A nanobody against the bacterial toxin RelE

The starting design is a 112-residue nanobody (VHH) that sits against helices and the N-terminal strand of the addiction module toxin RelE, using all three CDR loops and part of its framework.

Target sequence: MLEIKVEKSFQKDIQRDKKSGKYKDEEFDELKSIIQKLQNNEEIDKKYKRHPLKGTMLELESIHIKNDWLLIFAIEGTFLTLIMLGKHTQVYKKYK

Starting nanobody: EVQLVESGGGLVQAGGSLRLSCVASGITLKDEAMAWYRQPPGNERDWVATITIFQTSYADSVKGRFTVSRDNAKNTLYLQMNSLEPEDTATYYCWDNVARIWGQGTLVTVSS

Computed backbone of the complex, before any changes:
Amino acid sequence: MLEIKVEKSFQKDIQRDKKSGKYKDEEFDELKSIIQKLQNNEEIDKKYKRHPLKGTMLELESIHIKNDWLLIFAIEGTFLTLIMLGKHTQVYKKYK
Amino acid sequence: EVQLVESGGGLVQAGGSLRLSCVASGITLKDEAMAWYRQPPGNERDWVATITIFQTSYADSVKGRFTVSRDNAKNTLYLQMNSLEPEDTATYYCWDNVARIWGQGTLVTVSS
């Protein structure tokens, strides 16, 4: 099972999204399930559109929890690093 | 000054239980990604458990026996350890996964 690292950006993103009222508890449960599967090296359902982000120094990956709600993460050795969470505009603005 | 201070360690018989506490000062633990690690005598630090704003996760060796929780009003992280075994003997450290700050540790000794 992978060890979780949390970046400050993810910490701020999840706090923002919990306060916003835009996402239901079910959607946060869905995010939790995806992270647990990643920790266990389990298959992610194709509907979540898991794919690498090209043009980065790190092997960053993206998962769509919803069409415009993305988890950005990296798997390196035994670590799962949670990097960013948000809409395309929010993520790409920080990713720059 | 930011500090994490663990307590609640001690000597316990195999099959017993302990609850460890980690009190934070200079930072607020609410919603902070926090973890417990342990260092068995003569060995490296091993990951035990992580708590984030929305989930907990556990090393396979402690699943079903250990529970991480927090009390935001007391700014305290807890590790409830049940069904303790001699291999759980270690110094236990709390870790702020975001600020990357270690506590000083608390010793747990499990006798057979």

Numbering is sequential along each chain and follows no antibody scheme. In the nanobody's CDR2, Ile53 and Phe54 lie against the target helices, while Gln55 and Ser57 hydrogen-bond to target Gln39. CDR1 and CDR3 meet the target around its Val6 and Gln11, and framework residues Tyr37 and Trp47 cover its N-terminus.

All structures and effects described here are computed, and none has been confirmed by experiment. Each round mutates the parent, meaning the best design so far, and is judged against it.

Round 1. The nanobody takes two mutations, alanine 33 to glycine in CDR1 and asparagine 97 to arginine in CDR3. Ala33 rests on target Val6, and Asn97 hydrogen-bonds to the target backbone at Ile4 and Val6. The predicted effect is strongly negative, and the parent stays. The variant cannot be placed reliably; a looser loop or a bulky charge beside the target strand could be responsible.

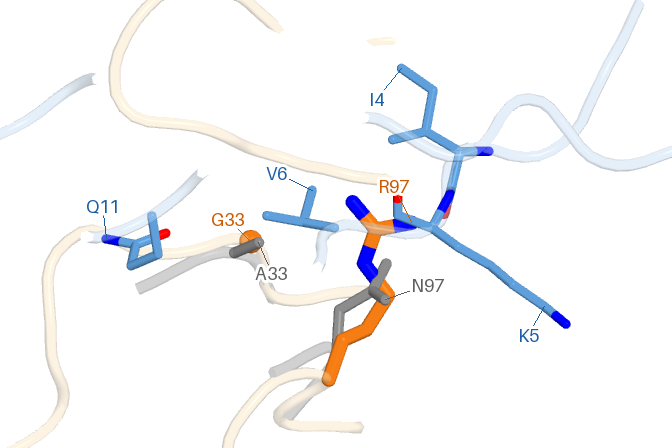
Alanine 33 to glycine and asparagine 97 to arginine, laid onto the parent's pose near target Ile4 and Val6, with old side chains gray, new ones orange and target residues blue. The close-ups each come from a single predicted structure, whose polar contacts are dashed; a bond that most other predictions lack is treated as absent in the text.

Round 2. Glutamine 55 to methionine in CDR2 comes with valine 98 to isoleucine in CDR3. Gln55 touches target Lys32 and Ile35 and bonds to Gln39, while Val98 meets target Lys8 and Gln11. The modelled interaction gets much stronger, and this variant becomes the parent. Met55 trades the hydrogen bond for contact with target Ile4, and Ile98 adds target Val6. Bonding to target Gln11 shifts from the nanobody's Asp31 to its Glu32 and Ala33, and Asn97 loses its bond to target Ile4. Better coverage of the nonpolar strand residues probably helps, though neither mutation can be credited alone.

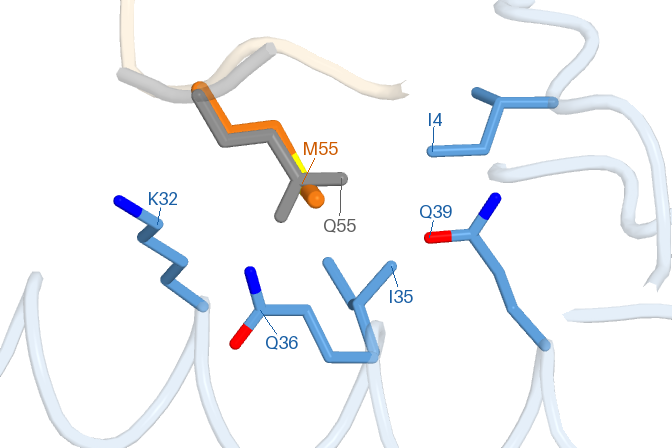
Glutamine 55 to methionine, with target Ile4, Lys32, Ile35 and Gln39.

Round 3. The mutations are aspartate 31 to glutamate in CDR1 and serine 57 to glycine. In this parent, Asp31 hydrogen-bonds to target Gln15, and Ser57 to target Gln39. The pair is predicted to be deleterious and is dropped. Glu31 keeps its bond, but Gly57 only grazes target Ile4, which Met55 no longer reaches. The missing serine hydroxyl is a plausible cause.

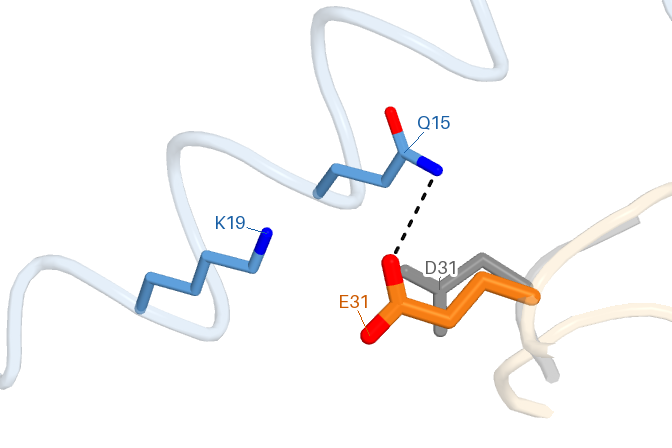
Aspartate 31 to glutamate, beside target Gln15 and Lys19.

Round 4. Aspartate 31 to threonine and serine 57 to phenylalanine alter the same partners of target Gln15 and Gln39. The modelled interaction gets much weaker, so the parent stands. Thr31 still touches target Gln15, and Phe57 lies against target Ile4 and Ile35, but both hydrogen bonds are gone. Despite some new contacts elsewhere, Met55 loses target Ile4 and Ile98 loses target Val6, suggesting that the existing fit is disturbed.

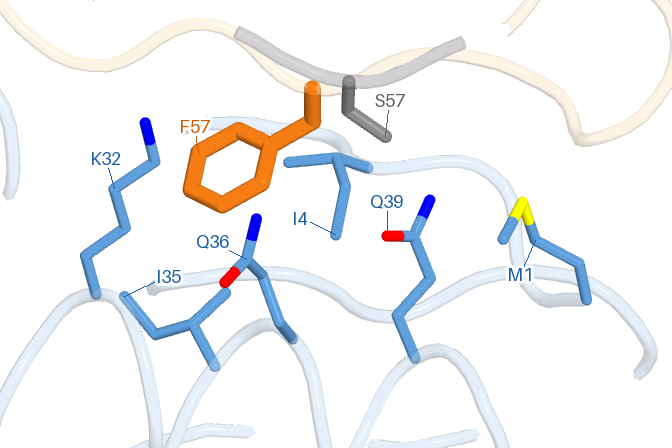
Serine 57 to phenylalanine, with target Ile4, Ile35 and Gln39.

Round 5. Aspartate 31 to asparagine, beside target Gln15, accompanies phenylalanine 54 to lysine. Phe54 sits among target Phe10, Ile14, Leu31, Lys32, Ile35 and Leu82. The predicted effect is large and negative, and neither mutation is kept. No dependable binding geometry emerges, but burying a charge in this mostly hydrophobic pocket would probably be costly.

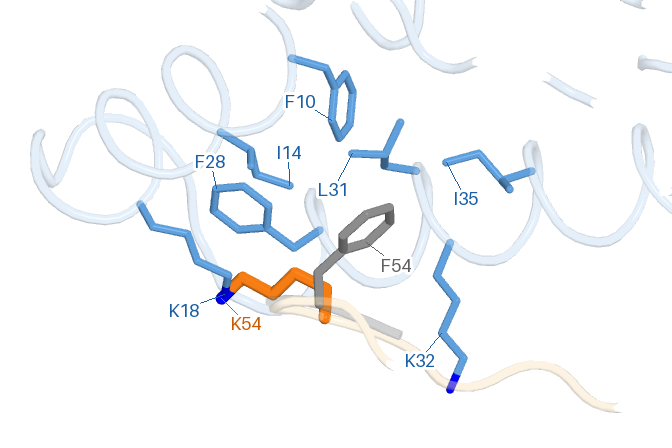
Phenylalanine 54 to lysine, laid onto the parent's pose among target Phe10, Ile14, Leu31 and Ile35.

Round 6. Serine 57 to histidine is paired with isoleucine 98 to tyrosine. Ser57 bonds to target Gln39, and Ile98 touches target Val6, Lys8 and Gln11. The combination is predicted to be strongly deleterious and is set aside. His57 keeps the bond and adds target Ile4. Tyr98 meets target Glu7 and Lys8 and bonds to Gln11, but leaves Val6. Ala33 also loses target Val6, and CDR1's hydrogen bonds rearrange, so the larger rings may be shifting the loops.

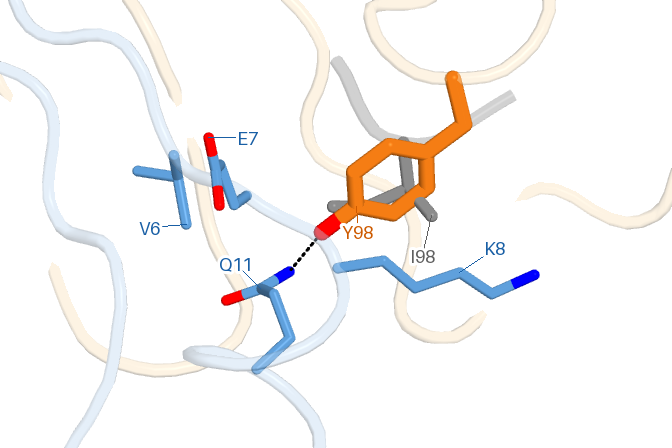
Isoleucine 98 to tyrosine, with target Val6, Glu7, Lys8 and Gln11.

Round 7. This round changes aspartate 31 to lysine and threonine 50 to alanine. Asp31 bonds to target Gln15, while Thr50 in CDR2 only brushes target Ile4. The modelled interaction gets far weaker, and the parent is retained. The variant's placement is too uncertain for contacts to explain this. Lys31 might be repelled by nearby target Lys19, or Thr50 might support the shape of CDR2.

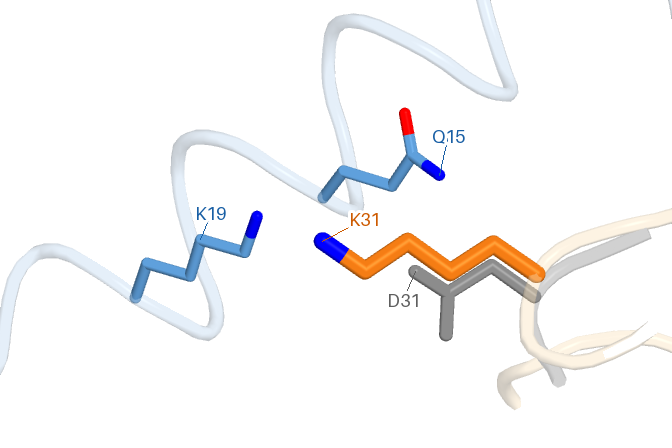
Aspartate 31 to lysine, laid onto the parent's pose near target Gln15 and Lys19.

Round 8. Aspartate 31 to glutamate and phenylalanine 54 to glutamate change the neighbor of target Gln15 and the ring between the target helices. Their predicted effect is strongly negative, and both are discarded. The complex is not modelled with confidence. Since Glu31 allows a defined interface in round 3, the charge at position 54 is the likelier cause.

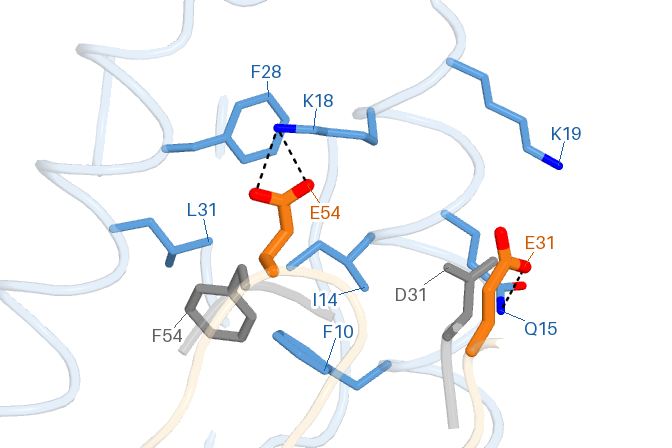
Phenylalanine 54 to glutamate and aspartate 31 to glutamate, with target Phe10, Ile14, Gln15 and Leu31.

Round 9. Isoleucine 53 to glycine comes with serine 57 to alanine. Ile53 lies along target Ile14, Gln15 and Lys18, and Ser57 bonds to target Gln39. The modelled interaction gets weaker, leaving the parent in place. Gly53 retains only a faint contact with target Lys18, and Ala57 touches target Ile4 in place of bonding to Gln39. Lost helix coverage and the lost hydroxyl may both contribute.

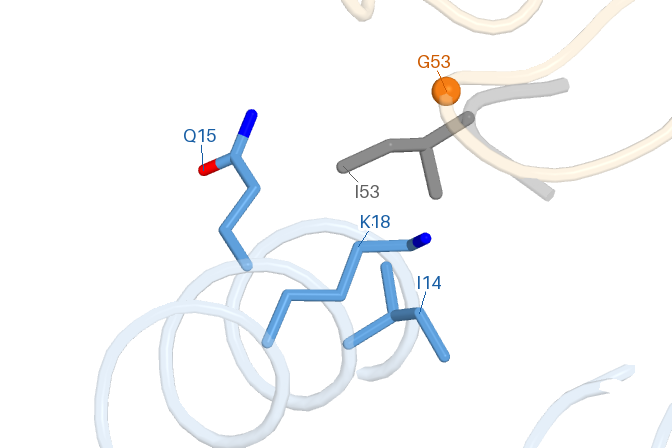
Isoleucine 53 to glycine, with target Ile14, Gln15 and Lys18.

Round 10. The mutations are isoleucine 53 to tyrosine and asparagine 97 to methionine. Ile53 covers target Ile14, Gln15 and Lys18, and Asn97 bonds to the backbone of target Val6. Together they are predicted to be neutral, and the parent is unchanged. Tyr53 covers the same residues, while Met97 leans on target Lys5 and Val6. Nonpolar contact may make up for the backbone bond, although opposing effects of the two mutations could also cancel.

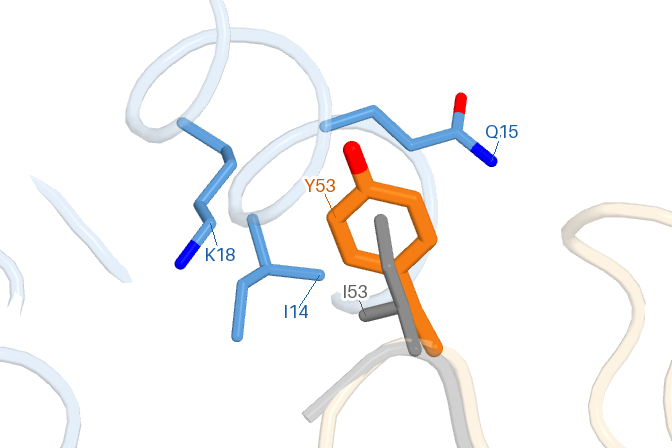
Isoleucine 53 to tyrosine, with target Ile14, Gln15 and Lys18.

Round 11. Alanine 99 to arginine changes a CDR3 residue that has no consistent contact with the target. The predicted effect is negligible, and the mutation is not kept. Arg99 finds no lasting partner either, which probably explains why its size and charge matter so little.

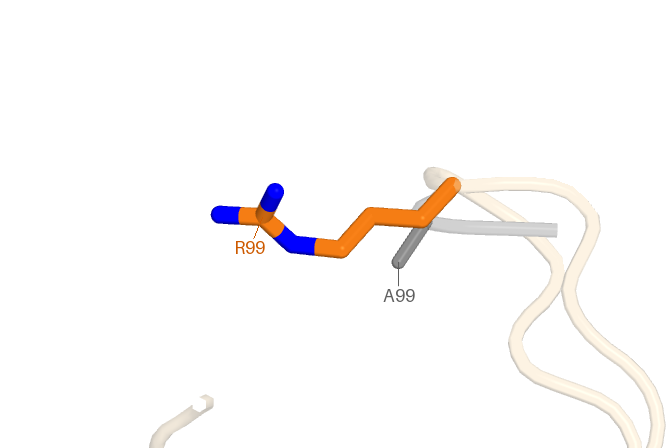
Alanine 99 to arginine, with no target residue close enough to draw.

Round 12. Alanine 33 to proline is combined with asparagine 97 to leucine. Ala33 touches target Val6 and bonds through its backbone to target Gln11; Asn97 bonds to the backbone of target Val6. The pair is predicted to be beneficial and gives the new parent. Both new side chains rest on target Val6. Pro33 also meets target Gln11, which now bonds to the nanobody's Asp31 backbone instead of positions 32 and 33. Nonpolar enclosure of target Val6 and a stiffer CDR1 are plausible reasons, but their shares cannot be separated.

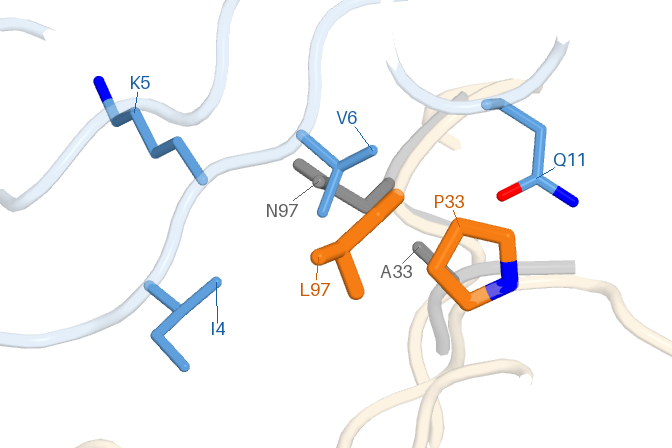
Alanine 33 to proline and asparagine 97 to leucine, with target Ile4, Lys5, Val6 and Gln11.

Round 13. Phenylalanine 54 to methionine and serine 57 to glycine replace the ring in the target pocket and the partner of target Gln39. The predicted effect is negative, so the parent stays. Met54 keeps target Ile14, Leu31 and Lys32 and gains Phe28, but loses Phe10 and Ile35. Gly57 makes only glancing contacts, and Ile53 loses target Gln15. A less complete pocket fit and the missing hydrogen bond could each matter.

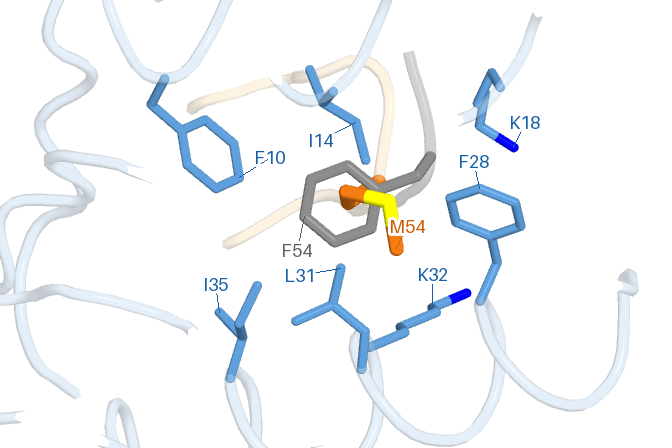
Phenylalanine 54 to methionine, with target Phe10, Ile14, Phe28, Leu31 and Ile35.

Round 14. Threonine 28 to aspartate in CDR1 and alanine 99 to leucine in CDR3 alter residues with no stable target contact. The modelled interaction stays about the same, and neither is carried forward. The new side chains also remain unengaged, consistent with both positions lying outside the interface.

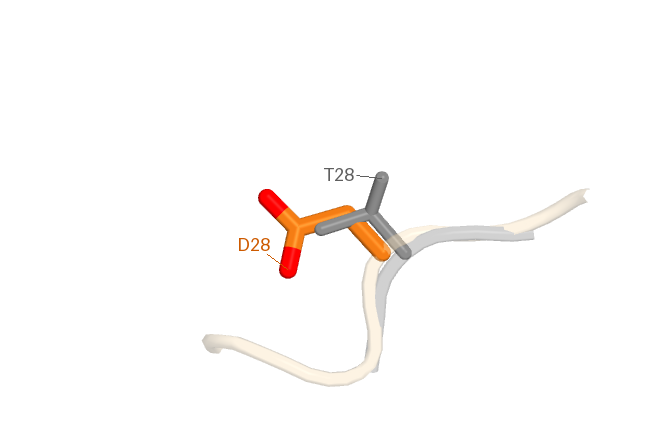
Threonine 28 to aspartate, with no target residue close enough to draw.

Round 15. Serine 57 to aspartate accompanies isoleucine 98 to histidine. Ser57 bonds to target Gln39, and Ile98 now rests against target Val6 and Lys8. These mutations are predicted to be highly deleterious, and the parent holds. There is no trustworthy pose to inspect. Histidine may suit target Val6 poorly, and a charge at position 57 may be costly to remove from water.

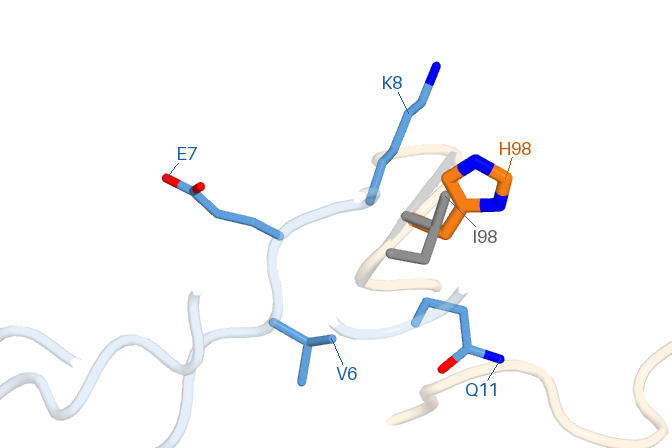
Isoleucine 98 to histidine, laid onto the parent's pose near target Val6, Lys8 and Gln11.

Round 16. Threonine 52 to leucine changes a CDR2 residue that has no consistent contact with the target. The predicted effect is positive, and the variant becomes the parent. Leu52 reaches target Ile4, while Met55 gives up that contact and Ile53 loses target Gln15. The gain belongs to this mutation alone, probably because a longer, fully nonpolar side chain covers the strand better.

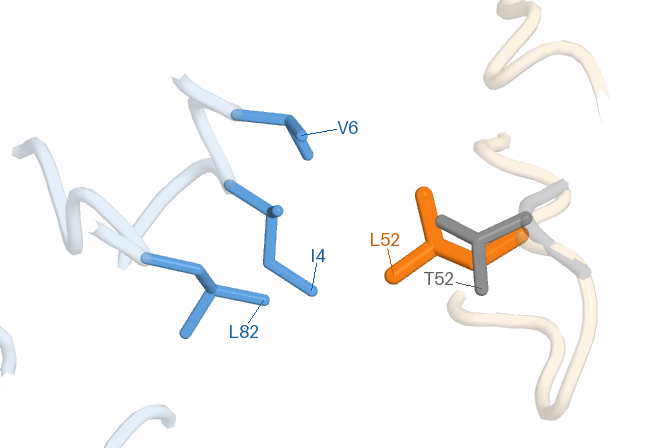
Threonine 52 to leucine, with target Ile4, Val6 and Leu82.

Round 17. Leucine 52 to phenylalanine is tried with isoleucine 98 to glutamate. Leu52 touches target Ile4, and Ile98 touches target Val6 and Lys8. The modelled interaction gets much weaker, and both are dropped. Without a reliable placement, the cause is open: the ring may crowd the strand, or glutamate may sit badly against target Val6 despite the neighboring lysine.

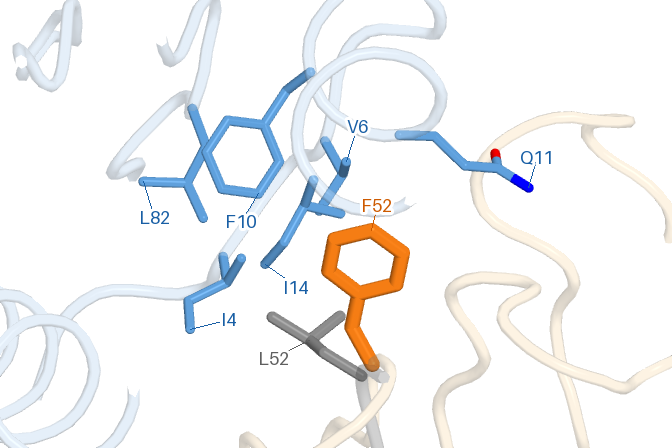
Leucine 52 to phenylalanine, with target Ile4, Val6, Phe10 and Leu82.

Round 18. Phenylalanine 54 to isoleucine and methionine 55 to glutamate change adjacent residues. Phe54 occupies the target pocket, and Met55 lies on target Lys32 and Ile35. The predicted effect is strongly negative, so the parent remains. The binding geometry becomes uncertain. Isoleucine may fill the pocket poorly, while glutamate would bring a charge against nonpolar target Ile35.

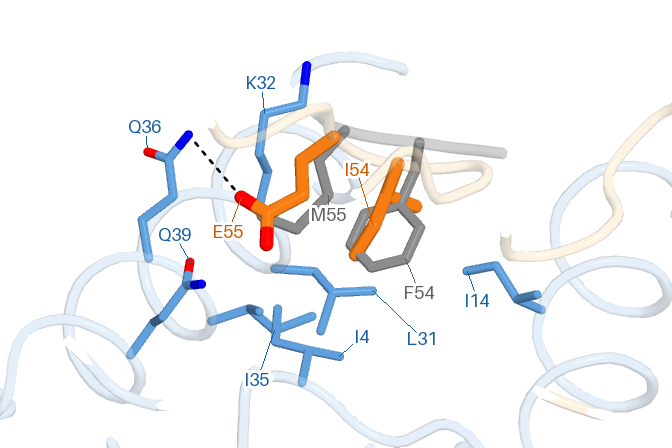
Phenylalanine 54 to isoleucine and methionine 55 to glutamate, with target Ile14, Leu31, Lys32 and Ile35.

Round 19. Phenylalanine 54 to methionine comes with isoleucine 98 to valine, altering the pocket residue and the contact with target Val6 and Lys8. The pair is predicted to be strongly deleterious and is not adopted. No convincing pose results, although each residue appears in a defined interface earlier. Trimming two hydrophobic contacts at once may be more than the interface tolerates.

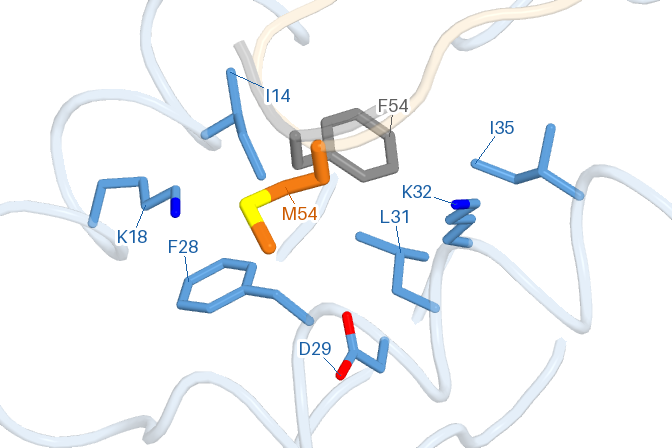
Phenylalanine 54 to methionine, laid onto the parent's pose near target Ile14, Phe28, Leu31 and Ile35.

The best design overall comes from round 16. It carries Pro33, Leu52, Met55, Leu97 and Ile98, its interface is modelled with confidence, and its predicted interaction is much stronger than that of the start.

Final nanobody: EVQLVESGGGLVQAGGSLRLSCVASGITLKDEPMAWYRQPPGNERDWVATILIFMTSYADSVKGRFTVSRDNAKNTLYLQMNSLEPEDTATYYCWDLIARIWGQGTLVTVSS

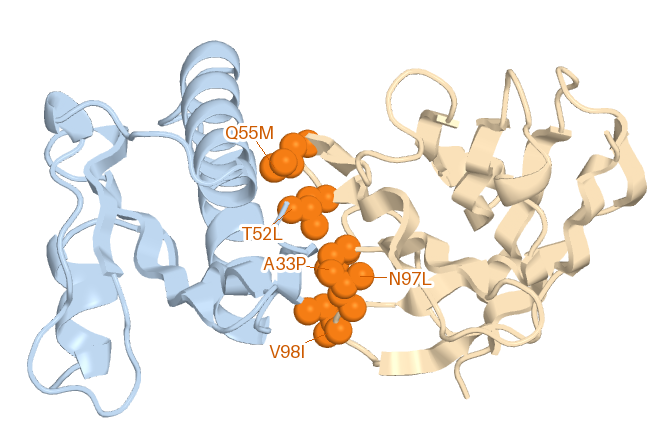
The whole final complex, with the target pale blue, the nanobody pale orange and side chains that differ from the start as orange spheres.

Against RelE, the predictions favor hydrophobic coverage of both the helical pocket and the adjoining strand. The nanobody's Phe54 appears to be the anchor, sitting among target Phe10, Ile14, Leu31 and Ile35. Every variant replacing it fares worse, though each carries a second mutation. Beside it, the favored arrangement has a substantial side chain at 53 and methionine at 55. Along the strand, the predictions prefer moderate nonpolar side chains: Leu52 on target Ile4, and Pro33, Leu97 and Ile98 around target Val6. Only the benefit of Leu52 is isolated.

The favored design also has polar contacts, from Ser57 to target Gln39, the Asp31 backbone to target Gln11, and Tyr37 to target Glu3, while framework Trp47 and Lys63 cover target Met1. Ser57 looks worth keeping, since every pair that changes it is predicted to be deleterious. On similarly paired evidence, the predictions argue against charge at nanobody positions 54, 55 and 98, rings at 52, 57 and 98, and glycine at contact positions. The mutations tried at 28 and 99 offer no predicted gain.